User: How can a nanobody grip a site where nonpolar side chains on helices sit among acidic groups and loop backbone that need polar partners? The target is a carrier domain-containing protein from Streptomycetaceae.

Target sequence: MSDVITTLRPLVARVAQRTPDDLTADTRFAGLGSWGSLAAMRLLAAVEQSYGVQLDLRSYMKLETVGELADEIGRRLAAPTAHAG

Starting nanobody: EVQLLESGGGEVQPGGSLRLSCAASGFAVSTNVMSWYRQAPGKQREWVSTILADGNTLYAESVKGRFTISRDNAKNTLYLQMSSLRAEDTAVYYCAKNGVTYSPSSGVGKLGIYWGQGTLVTVKP

Predicted starting complex, target first:
């Protein structure tokens, strides 16, 4: 989703120690230098906190690009997990 | 305790406007992710809009340009300004607080979404 990508870029940039201007929807996480399991888990936590969504870990770990993550965030916003208070 | 109370629903003509309110207690609206959802009779609940903690806003394509999500931090209240209303906007509208419980060991948290009771918006034909 285009609006999600705009808000997601600074978040990914912070985790990857890059500037947001370097990132596009086609940017691959694996191409970000110090990307690994720890960075991926730090990004997951940051995304879930910033957007208030829960991502499925297996699906998350298969996402390759920033755009794919933005699309998944949009899907989770549209179909939130119910909470019994 | 988290509590959400929606208000401002009613009947309106096509093309009309309404402002929905959601009074929150038990947490600060200004530092949380807040959303509006709606559910028309016989349909699944549909995401409408989200305001992020930093103030950035997201909208479903079906409402983009017609609805505006906002908040008043002093009143701890979330708003949805609806304009150019259409018959398909008829629904019960729900205020939601998105929550995340993070687990360091797995990276997967338990997301808690708290819902209000809803307020009915009817757009008369």

Model: It has to cover the nonpolar surface while compensating for any hydrogen bonds to water that it displaces. All structures and binding effects here come from computation, not measurement. Numbering is sequential along each chain and follows no antibody scheme.

Initially, the binder's CDR2 lies against target Asp3, Val4, Thr7 and Tyr51, and CDR1 meets Tyr51 and Gly52. The framework covers target Leu77, Ala78 and Pro80, while CDR3 reaches Glu48, Gly52, Gln54 and the target's tail. Each step edits the template, the best design so far.

User: What does Y102Q do in CDR3?

Model: The prediction is essentially level, so the template stays. Neither tyrosine nor glutamine at this binder position keeps a lasting contact with the target, which may be why losing the ring matters little.

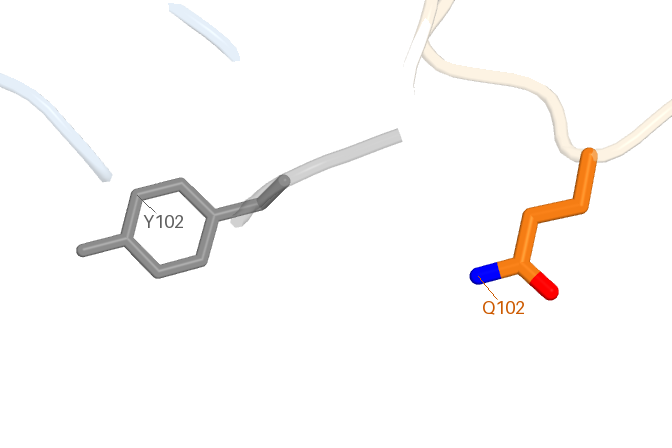
Y102Q, with the old binder laid onto the new pose, shows the old side chain in gray and the new in orange, with no target residue (blue in close-ups) near enough to draw. Here and below, any dashes link polar atoms that lie close in one sampled model; some don't hold up in repeat predictions, and the text doesn't count them.

User: And V108R, in the same loop?

Model: It comes out ahead in the prediction and joins the template. Binder Val108 has no persistent partner, whereas the arginine grazes target Gln54, and binder Leu111 loses its packing against that glutamine. A long, charged side chain may suit this polar edge better, though so faint a contact hardly explains the gain.

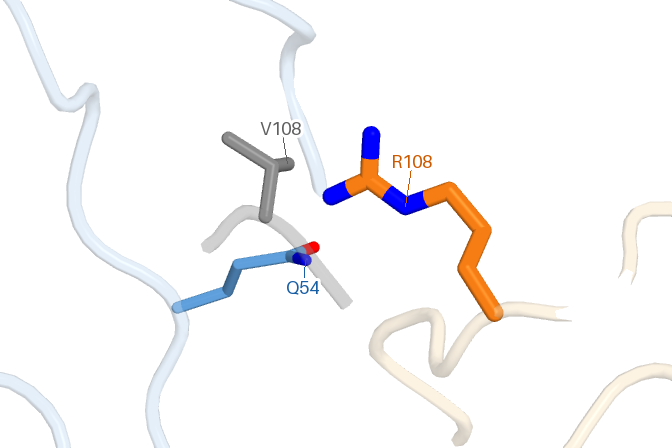
V108R is shown beside target Gln54, with the old binder laid onto the new pose.

User: How does N98L fare?

Model: The modelled interface deteriorates sharply, and the edit is dropped. Binder Asn98 in CDR3 rests against target Gly52, and in the starting design also hydrogen-bonds to its backbone. With leucine, the binder cannot be placed reliably. Leucine is similar in size but has no polar side-chain group, suggesting that this stretch of backbone needs a hydrogen-bonding partner.

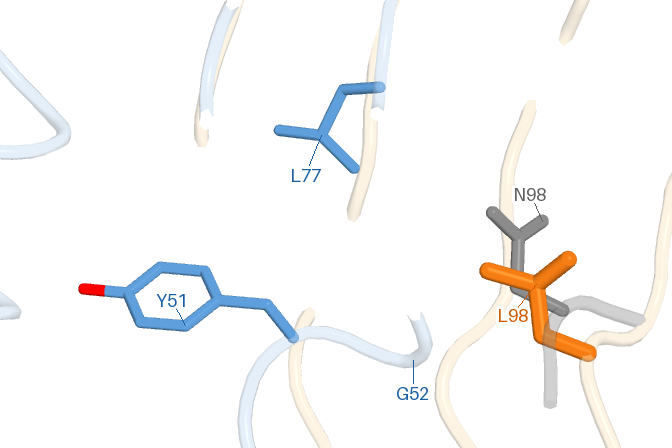
N98L is laid onto the earlier pose beside target Tyr51, Gly52 and Leu77.

User: What about I113V?

Model: It comes out about even and is not kept. Binder Ile113 in CDR3 leans on target Pro80, while the shorter valine only brushes Pro80, Ala82, His83 and Ala84. The target's tail seems to tolerate the loss of one carbon here.

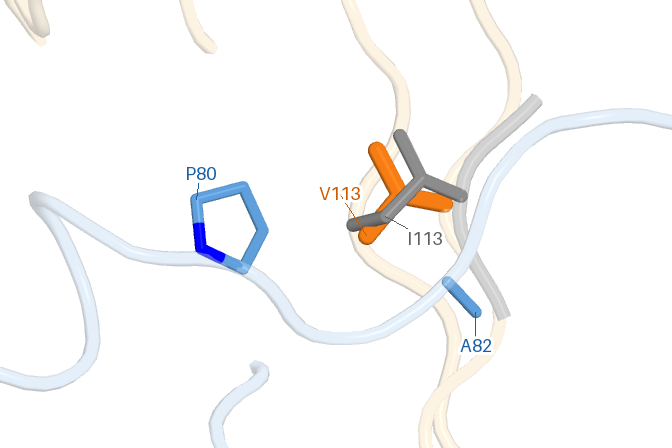
I113V is shown with target Pro80 and Ala82.

User: What happens with L58F in CDR2?

Model: This step falls far behind in the prediction, so leucine stays. Binder Leu58 fits against target Asp3, Val4 and Tyr51, bridging two segments of the chain. The phenylalanine variant has no dependable docking arrangement, perhaps because a broad, rigid ring cannot fit that space.

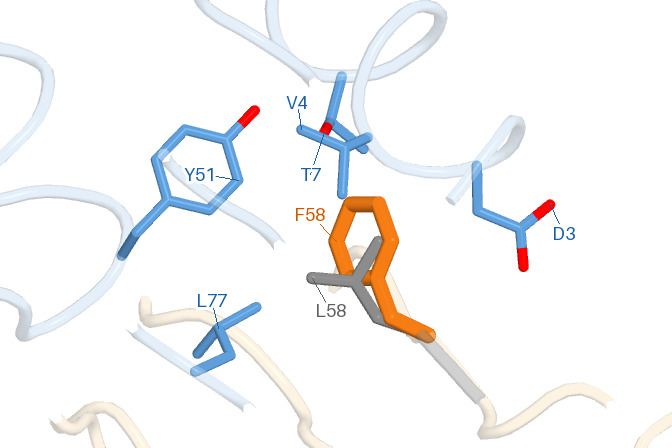
L58F is laid onto the earlier pose among target Asp3, Val4, Thr7, Tyr51 and Leu77.

User: And L58V at that position?

Model: The modelled interface deteriorates, and the template is unchanged. Valine retains target Asp3 and Val4 but no longer reaches Tyr51. New hydrogen bonds, from the backbone of binder Tyr59 to target Asp3 and from binder Lys64 to target Ser2, apparently fail to make up for the shorter reach.

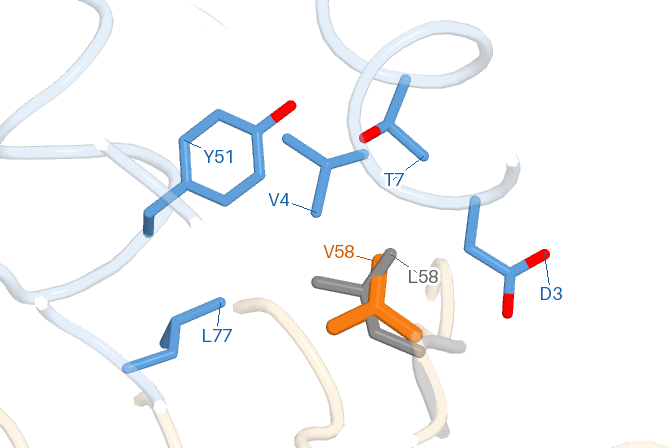
L58V is shown with target Asp3, Val4, Thr7, Tyr51 and Leu77.

User: What does G99H do in CDR3?

Model: The modelled interface improves, and His99 is carried forward alongside Arg108. Neither the glycine nor the histidine holds a steady contact with the target, so contacts do not explain the result. Replacing flexible glycine might restrict the loop to a useful shape, but that is conjecture.

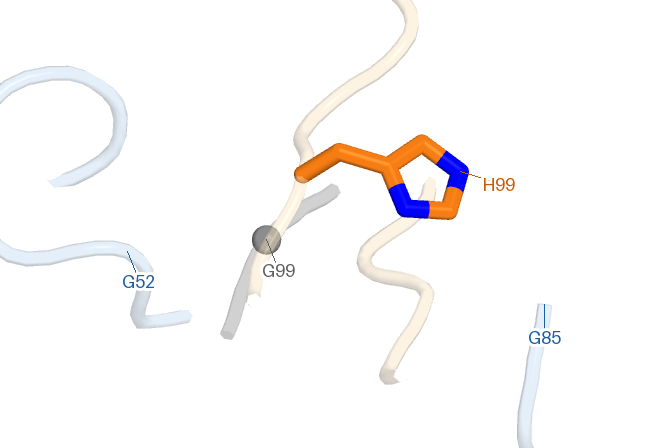
G99H is shown with target Gly52 and Gly85.

User: How about V33S in CDR1?

Model: It comes out far behind in the prediction and is discarded. Binder Val33 sits against target Tyr51, whereas the serine variant has no trustworthy placement. Serine is smaller and polar, so it probably removes nonpolar cover that the aromatic ring needs.

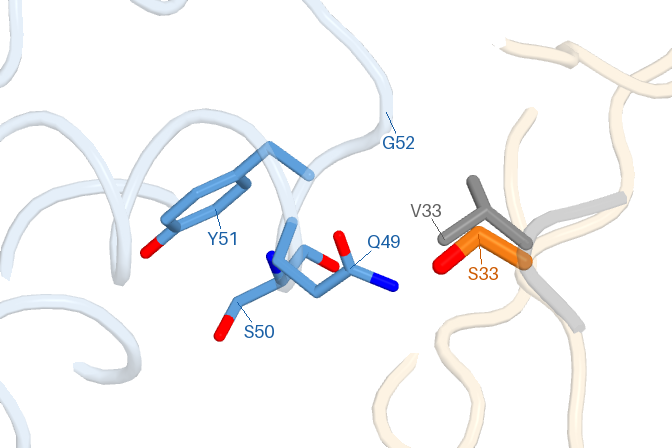
V33S is laid onto the earlier pose beside target Gln49, Ser50, Tyr51 and Gly52.

User: What follows from N56G?

Model: A large deterioration of the modelled interface follows, so the template keeps Asn56. That CDR2 residue lies against target Thr7, and with glycine the arrangement of the complex becomes uncertain. Lost packing, a looser loop or both could be responsible.

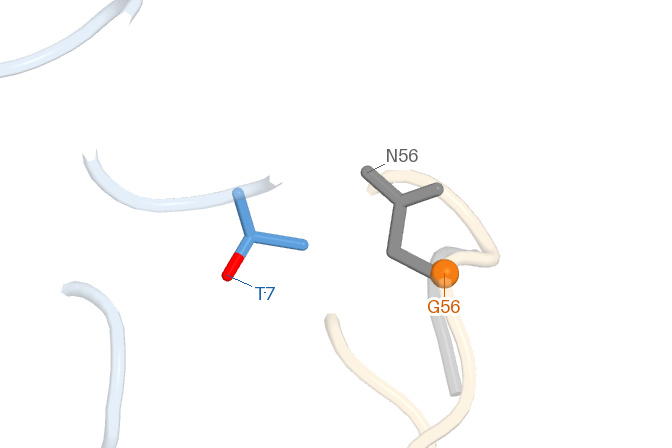
N56G is laid onto the earlier pose next to target Thr7.

User: And G109T, back in CDR3?

Model: The prediction hardly moves, and glycine stays. Binder Gly109 hydrogen-bonds through its backbone to target Gln54. Threonine preserves that bond and adds packing and a hydrogen bond with target Glu48, while binder Val33 gains contact with target Gly52. The cost of stripping water from polar groups may offset these additions.

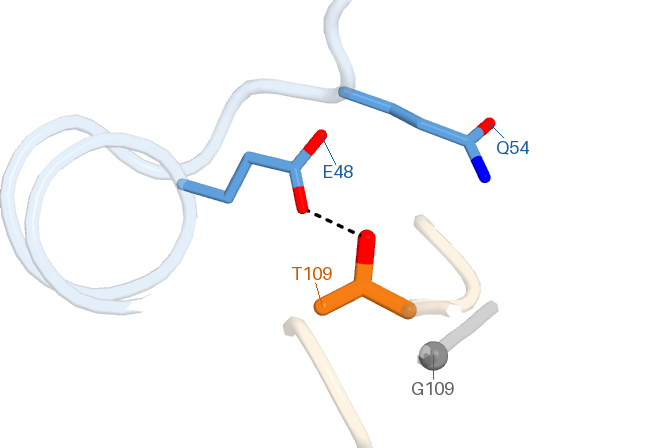
G109T is shown with target Glu48 and Gln54.

User: Where does L52Y land?

Model: It lands far behind in the prediction and is left out. Binder Leu52 in CDR2 nestles against target Thr7 and Tyr51, but with tyrosine no reliable complex emerges. The larger ring and its hydroxyl plausibly crowd a spot that suits an aliphatic side chain.

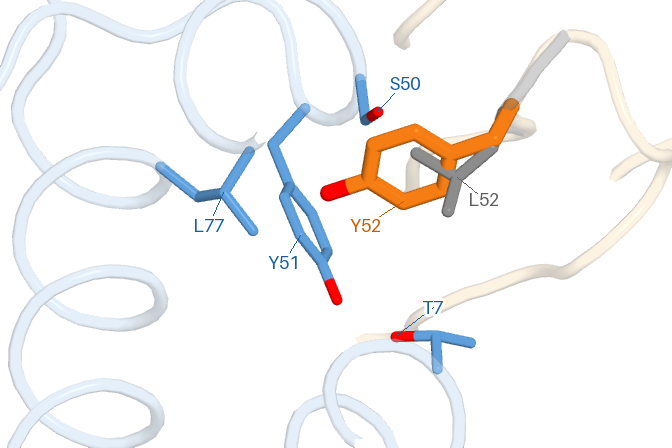
L52Y is laid onto the earlier pose among target Thr7, Ser50, Tyr51 and Leu77.

User: What does N98R do?

Model: This edit comes out ahead in the prediction, joining His99 and Arg108 in the template. Like asparagine, binder Arg98 touches target Gly52 and hydrogen-bonds to its backbone, but it also reaches target Leu77. Binder Leu111 meanwhile loses contact with target Val53. Arginine seems to supply the polar group that leucine lacks here, plus length for extra packing.

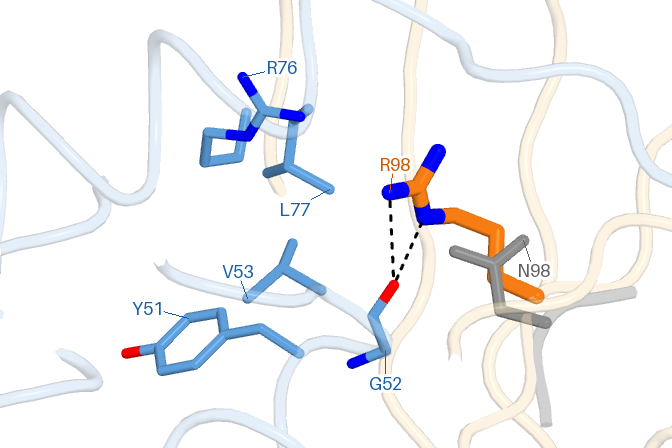
N98R is shown with target Tyr51, Gly52, Val53, Arg76 and Leu77.

User: And S106T?

Model: The modelled interface holds level, so serine remains. Neither residue at this CDR3 position engages the target consistently, and the extra methyl group presumably has nothing to meet.

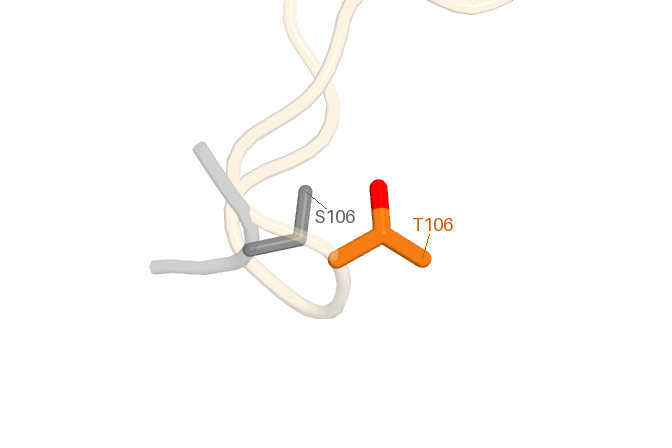
S106T is shown with no target residue close enough to draw.

User: How does L58V fare on the current template?

Model: It again comes out behind in the prediction and is dropped. Valine keeps target Asp3 and Val4 and picks up Thr7, while binder Val33 gains target Gly52. On both templates, however, this position loses target Tyr51, strengthening the inference that leucine's reach to that residue matters.

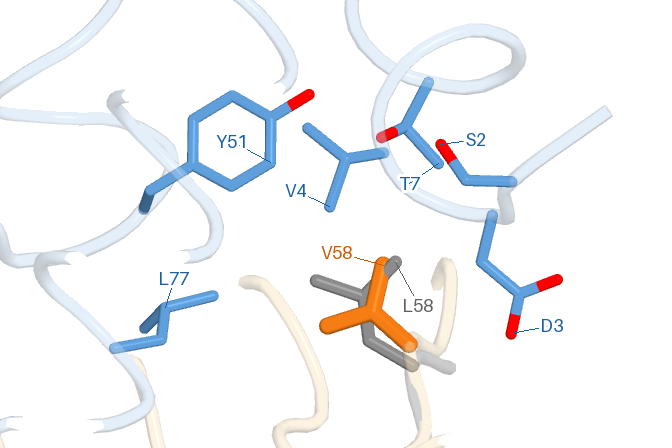
L58V is shown with target Ser2, Asp3, Val4, Thr7, Tyr51 and Leu77.

User: What about V100Y in CDR3?

Model: The modelled interface deteriorates, so valine stays. Binder Val100 lies against target Glu48 and Gly52, with a backbone hydrogen bond to target Gln49. Tyrosine touches and hydrogen-bonds to Glu48 but gives up the other two partners, although binder Leu111 regains target Val53. The bulky ring may hold the loop away from its close fit.

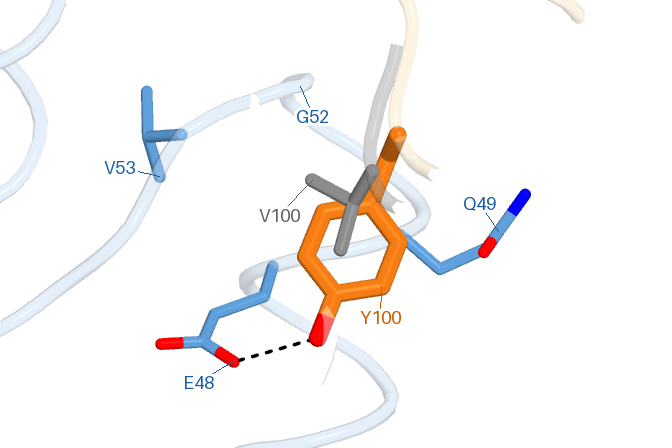
V100Y is shown with target Glu48, Gln49, Gly52 and Val53.

User: What happens with T50M in CDR2?

Model: The prediction puts it far behind, and it is not kept. Binder Thr50 only skims target Leu77. Methionine presses against that leucine, but binder Arg98 loses its own contact with it, and binder Trp47 loses target Ala78. The longer side chain appears to gain its contact at its neighbours' expense.

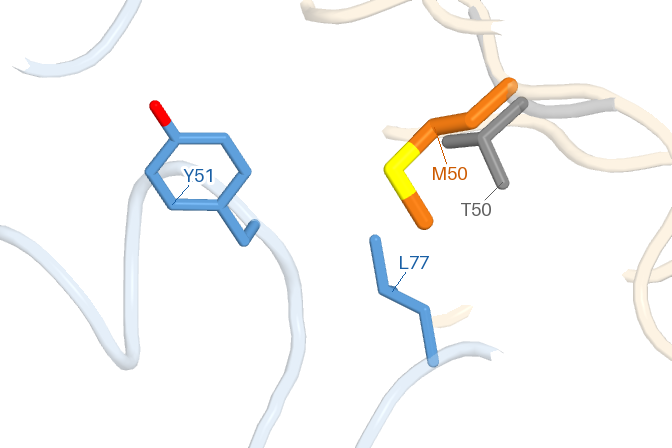
T50M is shown with target Tyr51 and Leu77.

User: And I113V on this template?

Model: It is once more about even in the prediction, so isoleucine remains. Binder Ile113 now touches target Pro80 and Thr81, while valine keeps only Thr81. This position's contact with the proline seems to contribute little.

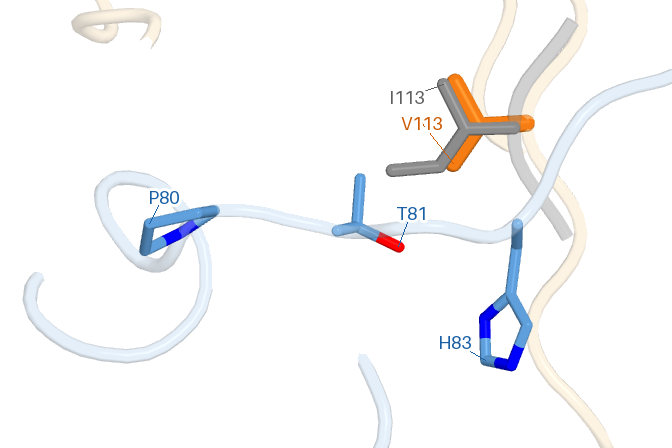
I113V is shown with target Pro80, Thr81 and His83.

User: Which design is best overall?

Model: The template carrying N98R, G99H and V108R comes out far ahead of the start in the prediction, with a confidently modelled interface.

Final nanobody: EVQLLESGGGEVQPGGSLRLSCAASGFAVSTNVMSWYRQAPGKQREWVSTILADGNTLYAESVKGRFTISRDNAKNTLYLQMSSLRAEDTAVYYCAKRHVTYSPSSGRGKLGIYWGQGTLVTVKP

In this model, binder Arg108 forms a salt bridge with target Glu48 and a hydrogen bond to the backbone of target Leu55. Binder Tyr102 also hydrogen-bonds to the backbone of target Ala45. These contacts are not seen at the steps that edit those positions, so they may depend on the combined changes in CDR3.

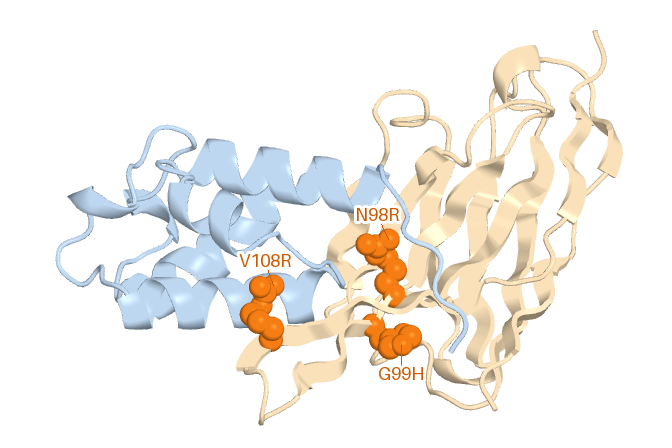
The whole final complex shows the target in pale blue and the binder in pale orange, with side chains that differ from the start as orange spheres.

User: So what does this target want from a binder?

Model: The predictions favor closely fitted aliphatic side chains around target Tyr51, supplied by binder Val33, Leu52 and Leu58, with binder Asn56 against target Thr7. Framework Tyr37, Trp47 and Trp115 cover target Leu77, Ala78 and Pro80, though no step tests them.

In CDR3, they favor a long hydrogen-bond donor at 98 for the backbone of target Gly52, compact valine at 100, and arginine at 108 near target Glu48. Histidine is preferred to glycine at 99 for reasons the contacts leave open.

They disfavor aromatic rings at binder positions 52, 58 and 100, shortening Leu58, serine at 33, glycine at 56, leucine at 98 and methionine at 50. The edits tried at 102, 106, 109 and 113 make little difference. An added contact alone is no assurance of better predicted binding, especially when it displaces contacts that already fit.